Tuning a minibinder against a bacterial putative hydrolase

The starting design is a 91-residue minibinder that lays one strand alongside a strand of its target, a putative hydrolase from bacteria. Nothing here is measured: structures and binding effects alike are computational predictions.

Target sequence: MSIKLIAVDMDGTFLSDQKTYNRERFMAQYQQMKAQGIRFVVASGNQYYQLISFFPEIANEIAFVAENGGWVVSEGKDVFNGELSKDAFATVVEHLLTRPEVEIIACGKNSAYTLKKYDDAMKTVAEMYYHRLEYVDNFDNLEDIFFKFGLNLSDELIPQVQKALHEAIGDIMVPVHTGNGSIDLIIPGVHKANGLRQLQKLWRIDDSEVVVFGDGGKRY

Starting binder: MIIEKRIELIRDPEEGKITLDFYENGKKVSTAEQSLKNENQLVFPDDEGFFLFAAREEIPKVMEKQGWEALDLDIDEEKNINIYTFRRVEQ

In silico complex, binder last:
């Protein structure tokens, strides 16, 4: 029995906490893994377009479980994406707009979208994480496939807002605390573990052939 | 400065899993999880975020090649835990 898949959670300390890494050494190891038939998978809550910027030479050779599993790409081709219905999207947006303490980022396949009215500090931070980001007057009539919302709010409000979101819209989207001042809304059942299983199914790789790297938090 | 690294190799026969938890100076910094069926080919991070491959018995040798001095191996068979302790002088 041999390892055929290595998945790295970029939200952990292994790769995502380093601003740089030894690209020459990594590329040498990657070529050896590839020659042995070992697939490399990057998992994260982050936008696909940001994740590919960390691996400019091999982005079209490896796989990504992006957007907390809302968008799975292998070798530059879609494997899976979540999709909110237009009615579900409108319902969630309508509720979120009743909460002035929450800044909304709608995460779609072509781009992320946020409101022009938000202040420049919010936009500066958002541009660090969303390499495709559009500023809109409202979320009406956007032409995209939506699979996630990113919500920014003060840390002290997160427990109560997360609970309120669960109660109000939890049957449509599940609120997940993702770090300082952030809640992601994900489609039920569309998470990193499911994204990895999509790739395992595609490649016919058994659980016994997989290694998962994390930051010491929850396992897949 | 002296840096201590600890690797806790944890076997879970009921779930069929093996987990490596990595600590630097007492702080957990990463984890790797794989099947017990692959205990002869463990995969874990090195200092620069790359992958090392080792049979369970070769962990001290692999770490020594990375510049770590192996200090101890503590085996608790009742808890299915092996604890490897290393140190290195920071350059």
């Amino acid at each position: 029995m041999s390892i055929k898949l290595i998945a790295v959670d970029m939200d952990g300390t292994f790769l995502s906490d380093q601003k740089t890494y030894n690209r020459e050494r990594f590329m040498a190891q990657y070529q050896q893994m590839k020659a042995q038939g070992i697939r490399f998978v990057v998992a994260s809550g982050n936008q696909y377009y940001q994740l590919i910027s960390f691996f400019p030479e091999i982005a079209n050779e490896i796989a990504f479980v992006a957007e907390n599993g809302g968008w799975v790409v292998s070798e530059g081709k879609d494997v899976f994406n979540g999709e909110l219905s237009k009615d579900a999207f409108a319902t969630v947006v309508e509720h979120l707009l009743t909460r002035p303490e929450v800044e909304i980022i709608a995460c779609g396949k072509n781009s992320a979208y946020t409101l022009k009215k938000y202040d420049d500090a919010m936009k500066t931070v958002a541009e660090m994480y969303y390499h495709r980001l559009e500023y809109v007057d409202n979320f009406d009539n956007l032409e995209d496939i939506f699979f996630k919302f990113g919500l920014n709010l003060s840390d002290e409000l997160i427990p109560q807002v997360q609970k309120a979101l669960h109660e109000a819209i939890g049957d449509i989207m599940v609120p997940v605390h993702t770090g300082n001042g952030s809640i992601d809304l994900i489609i039920p059942g569309v998470h990193k573990a499911n994204g990895l299983r999509q790739l395992q199914k595609l490649w016919r790789i058994d659980d016994s052939e997989v290694v998962v790297f994390g930051d010491g938090g929850k396992r897949y | 400065m002296i840096i201590e690294k600890r690797i806790e190799l944890i076997r879970d026969p009921e779930e069929g899993k093996i987990t490596l938890d990595f600590y630097e100076n007492g702080k957990k910094v990463s984890t790797a999880e794989q099947s017990l069926k692959n205990e002869n080919q463990l995969v874990f991070p090195d200092d620069e975020g790359f992958f090392l491959f080792a049979a369970r018995e070769e962990i001290p040798k692999v770490m020594e090649k990375q510049g770590w001095e192996a200090l101890d191996l503590d085996i608790d068979e009742e808890k299915n835990i092996n604890i490897y302790t290393f140190r290195r002088v920071e350059q």

In the third binder strand, T31 and E33 make backbone hydrogen bonds with target G214 and V212. From the fourth, V43 and P45 rest on target F213, and from the fifth, F51 reaches into a largely hydrophobic patch. Binder D46 and E48, both in a loop, form salt bridges with target R25. Each round swaps binder residues in the baseline, the best design so far.

Problem: Does K28E/E33M gain or lose predicted affinity compared with the baseline?

Solution: It gains predicted affinity, and both swaps carry forward. In the third strand, K28 sits near a like charge, target R219, whereas E28 forms a salt bridge with it. M33 keeps the backbone bond to target V212 and adds packing against that arginine. Either swap could be responsible.

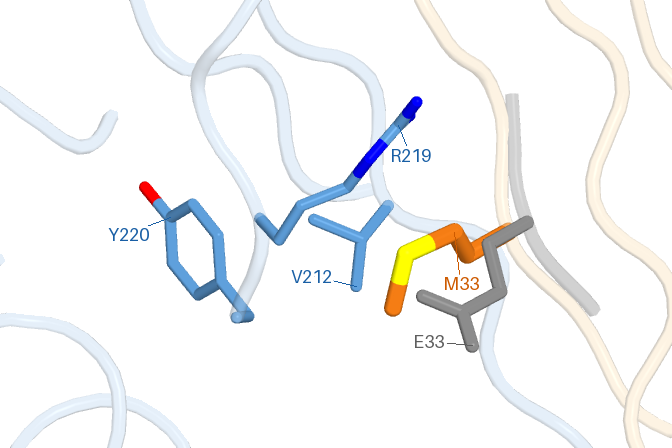
E33M beside target V212, R219 and Y220, with the old side chain gray, the new one orange and target residues blue. Each close-up shows one of several predicted models, with close polar atoms joined by dashes; the text counts only contacts that most of the models share.

Problem: True or false: P45L weakens predicted binding.

Solution: False, predicted binding becomes much stronger, and L45 joins the baseline. Proline touches only target F213, while leucine also reaches target T13 and F14. Binder V29 gains a backbone bond to target G216, though binder Q41 leaves target I3. Leucine probably fills this greasy space better and suits a strand better than proline.

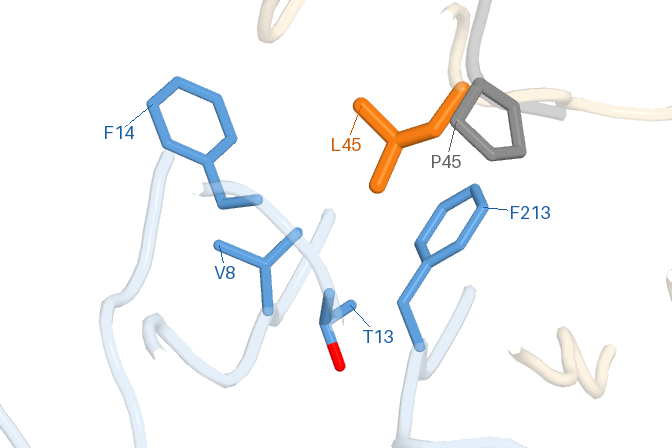
P45L with target V8, T13, F14 and F213.

Problem: Is predicted binding lower or higher after Q34M/Q41M/F44Y?

Solution: Much lower, with no reliable docked arrangement. In the baseline, strand residue Q34 lies against target V211, loop residue Q41 has no steady partner, and strand residue F44 grazes target F213. The contacts cannot say which swap is to blame.

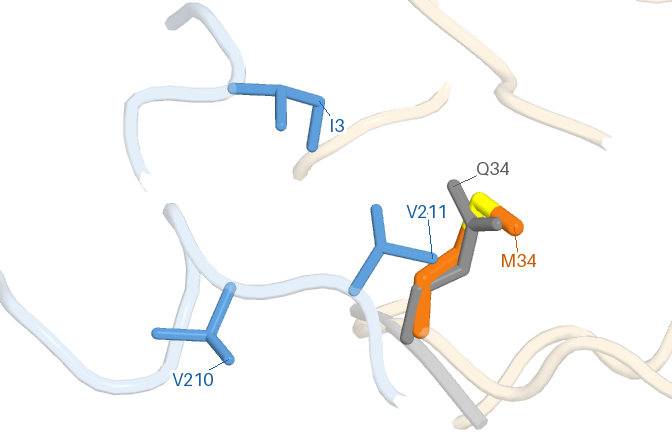
Q34M with target I3, V210 and V211.

Problem: What verdict would you give V43L/E48D?

Solution: Strongly unfavourable; predicted binding drops. L43 keeps valine's contacts with target V211 and F213 and adds target I6. The shorter D48 loses glutamate's hydrogen bonds to target N22 and its salt bridge with target R25. Binder L45 and F51 also shed contacts. This round cannot separate the two swaps.

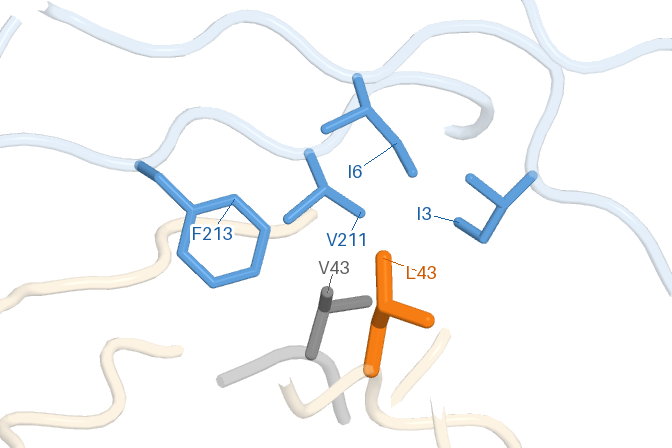
V43L with target I3, I6, V211 and F213.

Problem: Is the E28L/S30E version predicted to bind better than the baseline?

Solution: No, it is predicted to be far poorer. L28 loses glutamate's contact with target G216. E30 lies on target F213, where serine only brushed the nearby residues, and the bond between binder V29 and target G216 disappears. A charge against an aromatic face may be a poor fit, though neither swap is isolated.

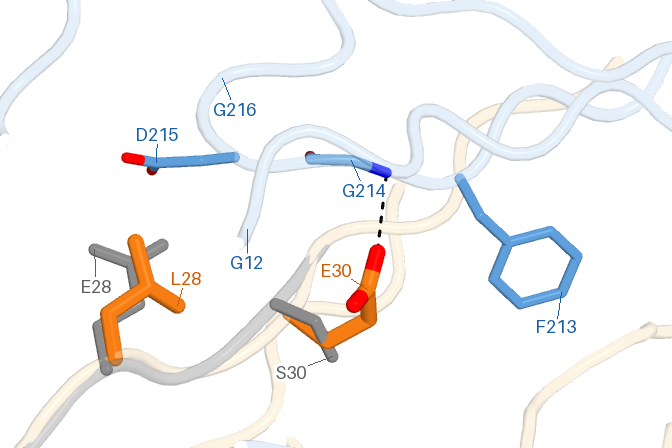
S30E and E28L with target G12, F213, G214, D215 and G216.

Problem: If the baseline acquired V43N/G49W, which way would binding be expected to move?

Solution: Sharply downward in the prediction, which finds no trustworthy pose. Asparagine puts a polar group where valine meets target V211 and F213. Tryptophan adds bulk where loop residue G49 skims target F14, Y21 and F26. Either could disrupt the fit.

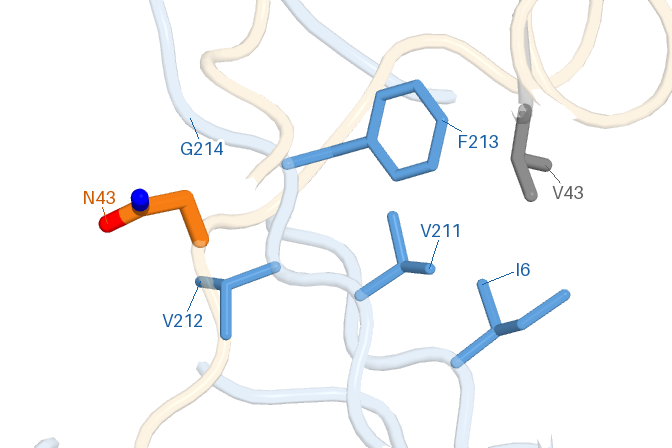
V43N laid onto the earlier design's pose, with target I6, V211, V212, F213 and G214.

Problem: Does E28L/N40I/F50G gain or lose predicted affinity?

Solution: It loses a great deal of predicted affinity. L28 still touches target G216, and loop position 40 has no steady partner either way. Glycine removes the F50 ring that lies against target R25 and Q29, and may loosen that loop too. That is a plausible cause, but it is not tested alone.

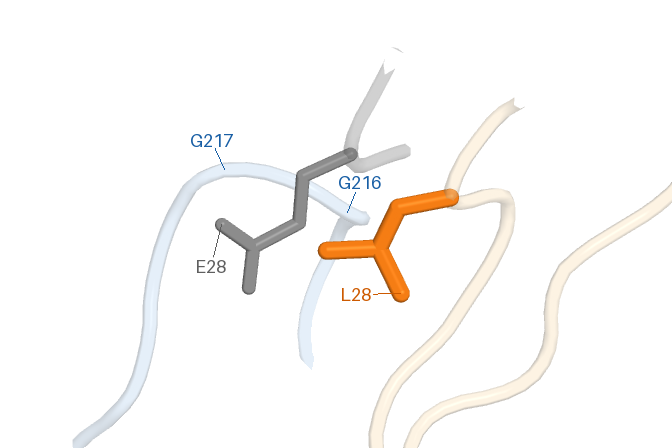
E28L with target G216 and G217.

Problem: True or false: V43L alone weakens predicted binding.

Solution: True, it becomes much weaker in the model. Leucine again adds target I6 to valine's contacts, but binder L45 loses target F14 and binder E48 loses its hydrogen bonds to target N22. The larger side chain seems to unsettle its neighbours, and could account for the V43L/E48D result by itself.

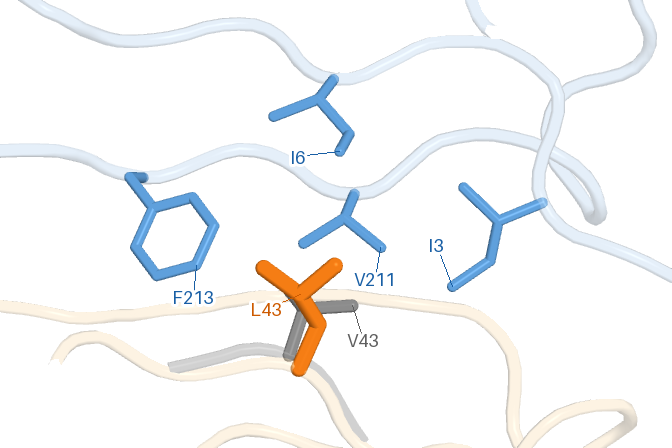
V43L with target I3, I6, V211 and F213.

Problem: Is predicted binding lower or higher after E28I/N38R/V43A?

Solution: Lower. I28 stays on target G216. In the loop, R38 keeps asparagine's contact with target I3 but trades a hydrogen bond to the backbone of target S208 for one to target M1. A43 holds target V211 but no longer reaches target F213, suggesting that alanine is too small, though the other swaps may contribute.

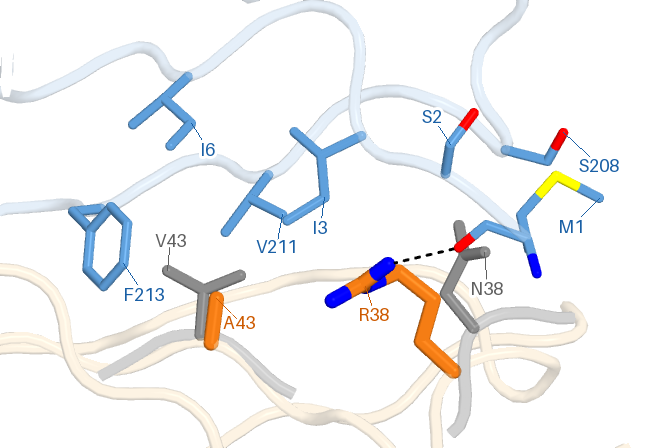
N38R and V43A with target M1, S2, I3, I6, S208, V211 and F213.

Problem: What verdict would you give F51N?

Solution: Very unfavourable; predicted binding falls steeply. Phenylalanine nestles among target I6, V8, F26, Q29, M33, F40 and F213, with a backbone hydrogen bond to target Q29. Asparagine keeps no steady contact. A small polar side chain presumably leaves this hydrophobic pocket unfilled.

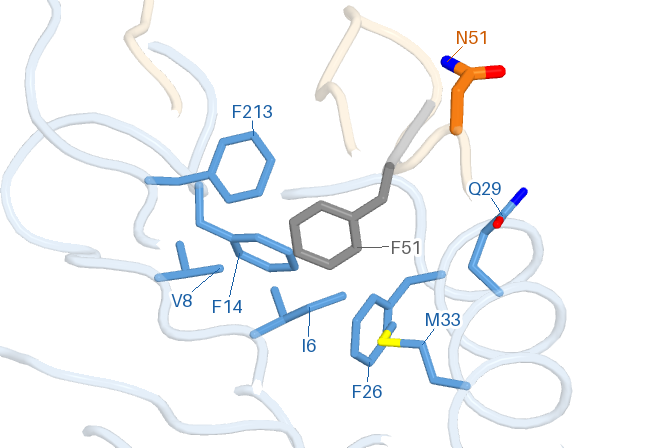
F51N with target I6, V8, F14, F26, Q29, M33 and F213.

Problem: Should we expect Q34L/Q41V/G49L to outdo the baseline?

Solution: No, predicted binding is far poorer, and no convincing complex emerges. The swaps replace the glutamine on target V211, a loop glutamine with no steady partner, and the glycine near target F14, Y21 and F26. Crowding at position 49 is one possible cause.

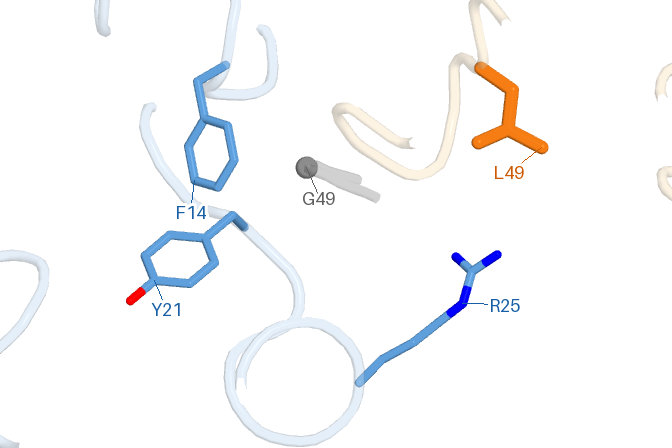
G49L laid onto the earlier design's pose, with target F14, Y21 and R25.

Problem: Suppose the baseline acquires only G49A. Where does predicted binding go?

Solution: Far downward, again without a dependable pose. Glycine scarcely touches the target's aromatic residues, yet one added methyl group is enough. The loop may need glycine's backbone freedom, or there may be no room for a side chain. Either reading also fits the tryptophan and leucine variants.

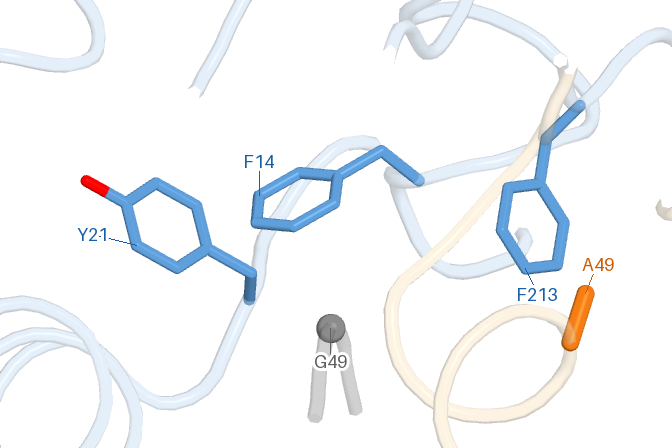
G49A laid onto the earlier design's pose, with target F14, Y21 and F213.

Problem: Does M33E/D46E gain or lose predicted affinity?

Solution: It loses predicted affinity. E33 keeps methionine's backbone bond to target V212. The longer E46 gives up aspartate's salt bridge with target R25, which binder D47 picks up, while binder E48 loses its hydrogen bonds to target N22. The rearranged loop may be the cost, but the reversion at 33 could matter too.

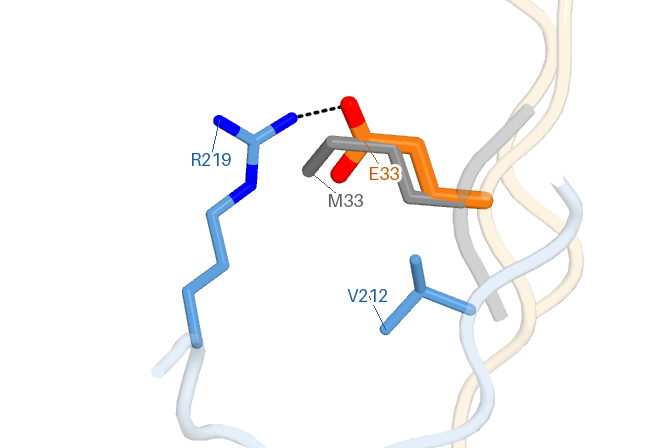
M33E with target V212 and R219.

Problem: True or false: N38Y/F50L/Q66M weakens predicted binding.

Solution: True, it is modelled as much weaker. Y38 spreads over target M1, S2, I3 and S208 but lacks asparagine's hydrogen bond. L50 keeps target Q29 and loses target R25, which helix position 66 only grazes before and after. The wider contact at 38 apparently does not offset the combined losses.

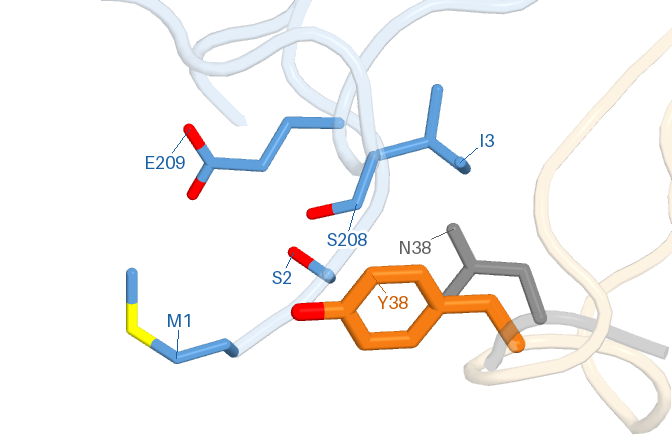
N38Y with target M1, S2, I3, S208 and E209.

Problem: Is predicted binding lower or higher after E28K/V43I/F50E?

Solution: Much lower, and the binder shifts position. K28 still touches target G216. I43 keeps target V211 but trades target F213 for I3. E50 loses the ring's packing on target R25 and Q29 and merely brushes target Q32. With the whole pose moving, no single swap can be blamed.

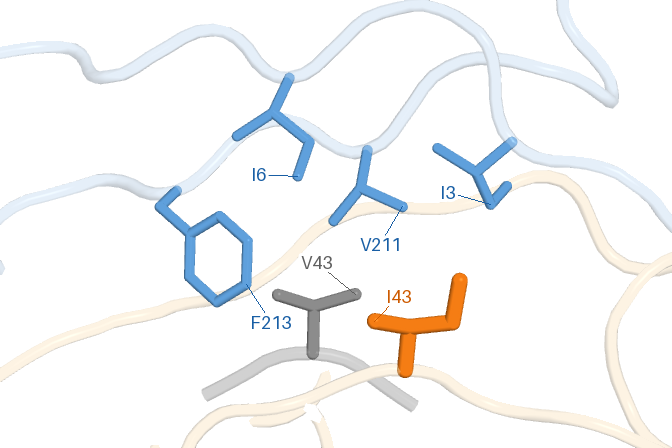
V43I with target I3, I6, V211 and F213.

Problem: What verdict would you give D46E/Q66V?

Solution: Unfavourable; predicted binding goes down. This time E46 retains the salt bridge with target R25, and V66, like glutamine, hardly touches that arginine. Farther away, binder V29, T31 and L45 lose contacts with target G216, G214 and F14, respectively. The local contacts do not explain the result.

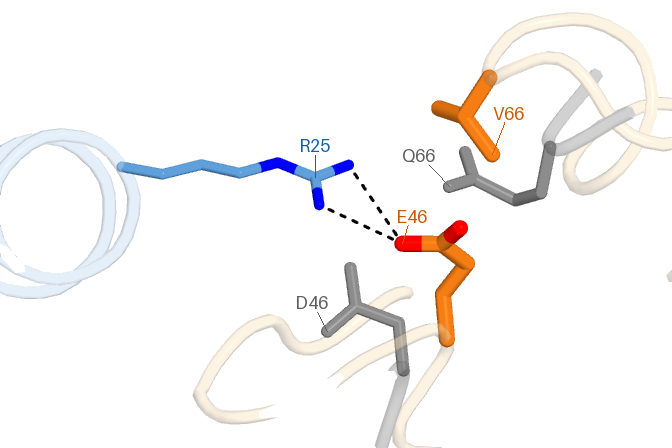
D46E and Q66V with target R25.

Problem: Is the E24K/N40E/E48D version predicted to bind better than the baseline?

Solution: Yes, it is the better predicted binder, and all three swaps carry forward. In the second strand, K24 forms a salt bridge with target D17 where glutamate had no steady partner. Position 40 still has none. D48 keeps the backbone bond to target N22 but drops glutamate's other contacts, including the bridge to target R25. Binder Q41 regains target I3. The new charge pair is an appealing explanation, though it is not isolated.

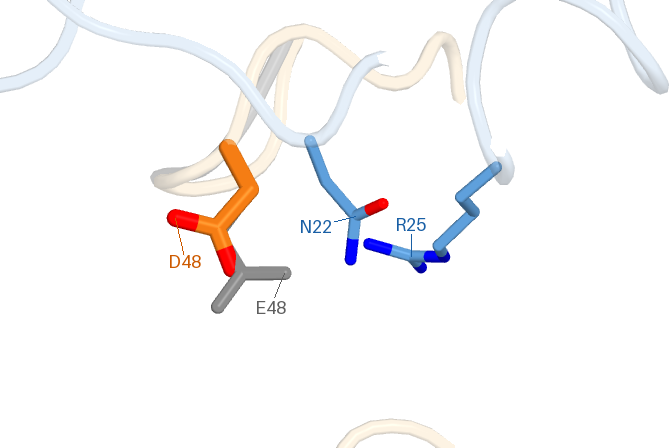
E48D with target N22 and R25.

Problem: If the baseline acquired F51T, which way would binding be expected to move?

Solution: Steeply downward, by the prediction. Threonine holds none of phenylalanine's pocket contacts, and binder D46 and F50 lose their hold on target R25. As with asparagine, the side chain is probably too small and polar for the pocket.

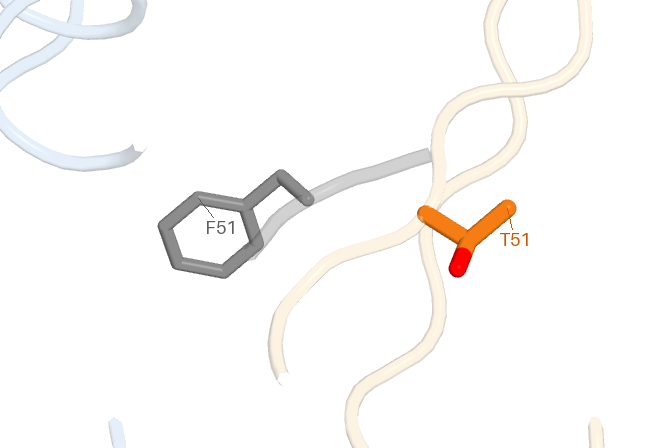
F51T, with the old binder laid onto the new pose.

The best design overall carries E24K/K28E/E33M/N40E/P45L/E48D. It has a confidently modelled interface and is predicted to bind far better than the start.

Final binder: MIIEKRIELIRDPEEGKITLDFYKNGKEVSTAMQSLKNEEQLVFLDDDGFFLFAAREEIPKVMEKQGWEALDLDIDEEKNINIYTFRRVEQ

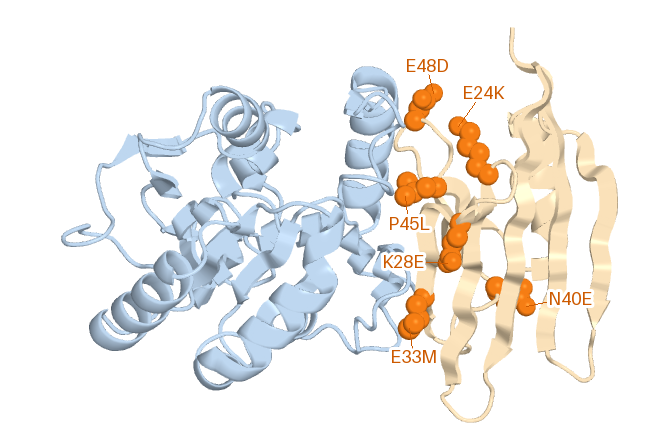
The whole final complex, with the target pale blue, the binder pale orange and side chains that differ from the start as orange spheres.

The predictions favor a binder that pairs its backbone with target V212 and G214 through positions 33 and 31, then covers the neighbouring hydrophobic surface with side chains of the right size. Single swaps give the firmest guidance: phenylalanine at 51 to fill the pocket, leucine at 45 to span target T13, F14 and F213, valine rather than leucine at 43, and glycine at 49.

Around that core, with less certainty because the swaps came in groups, the predictions favor lysine at 24 facing target D17, aspartate at 46 and phenylalanine at 50 against target R25, and asparagine at 38 bonding to target S208. Glutamate at 28 and methionine at 33 belong to the best design, although their early contacts with target R219 do not persist. The changes to avoid are small polar residues at 51, any side chain at 49, and extra bulk at 43, where an added contact comes at the expense of others.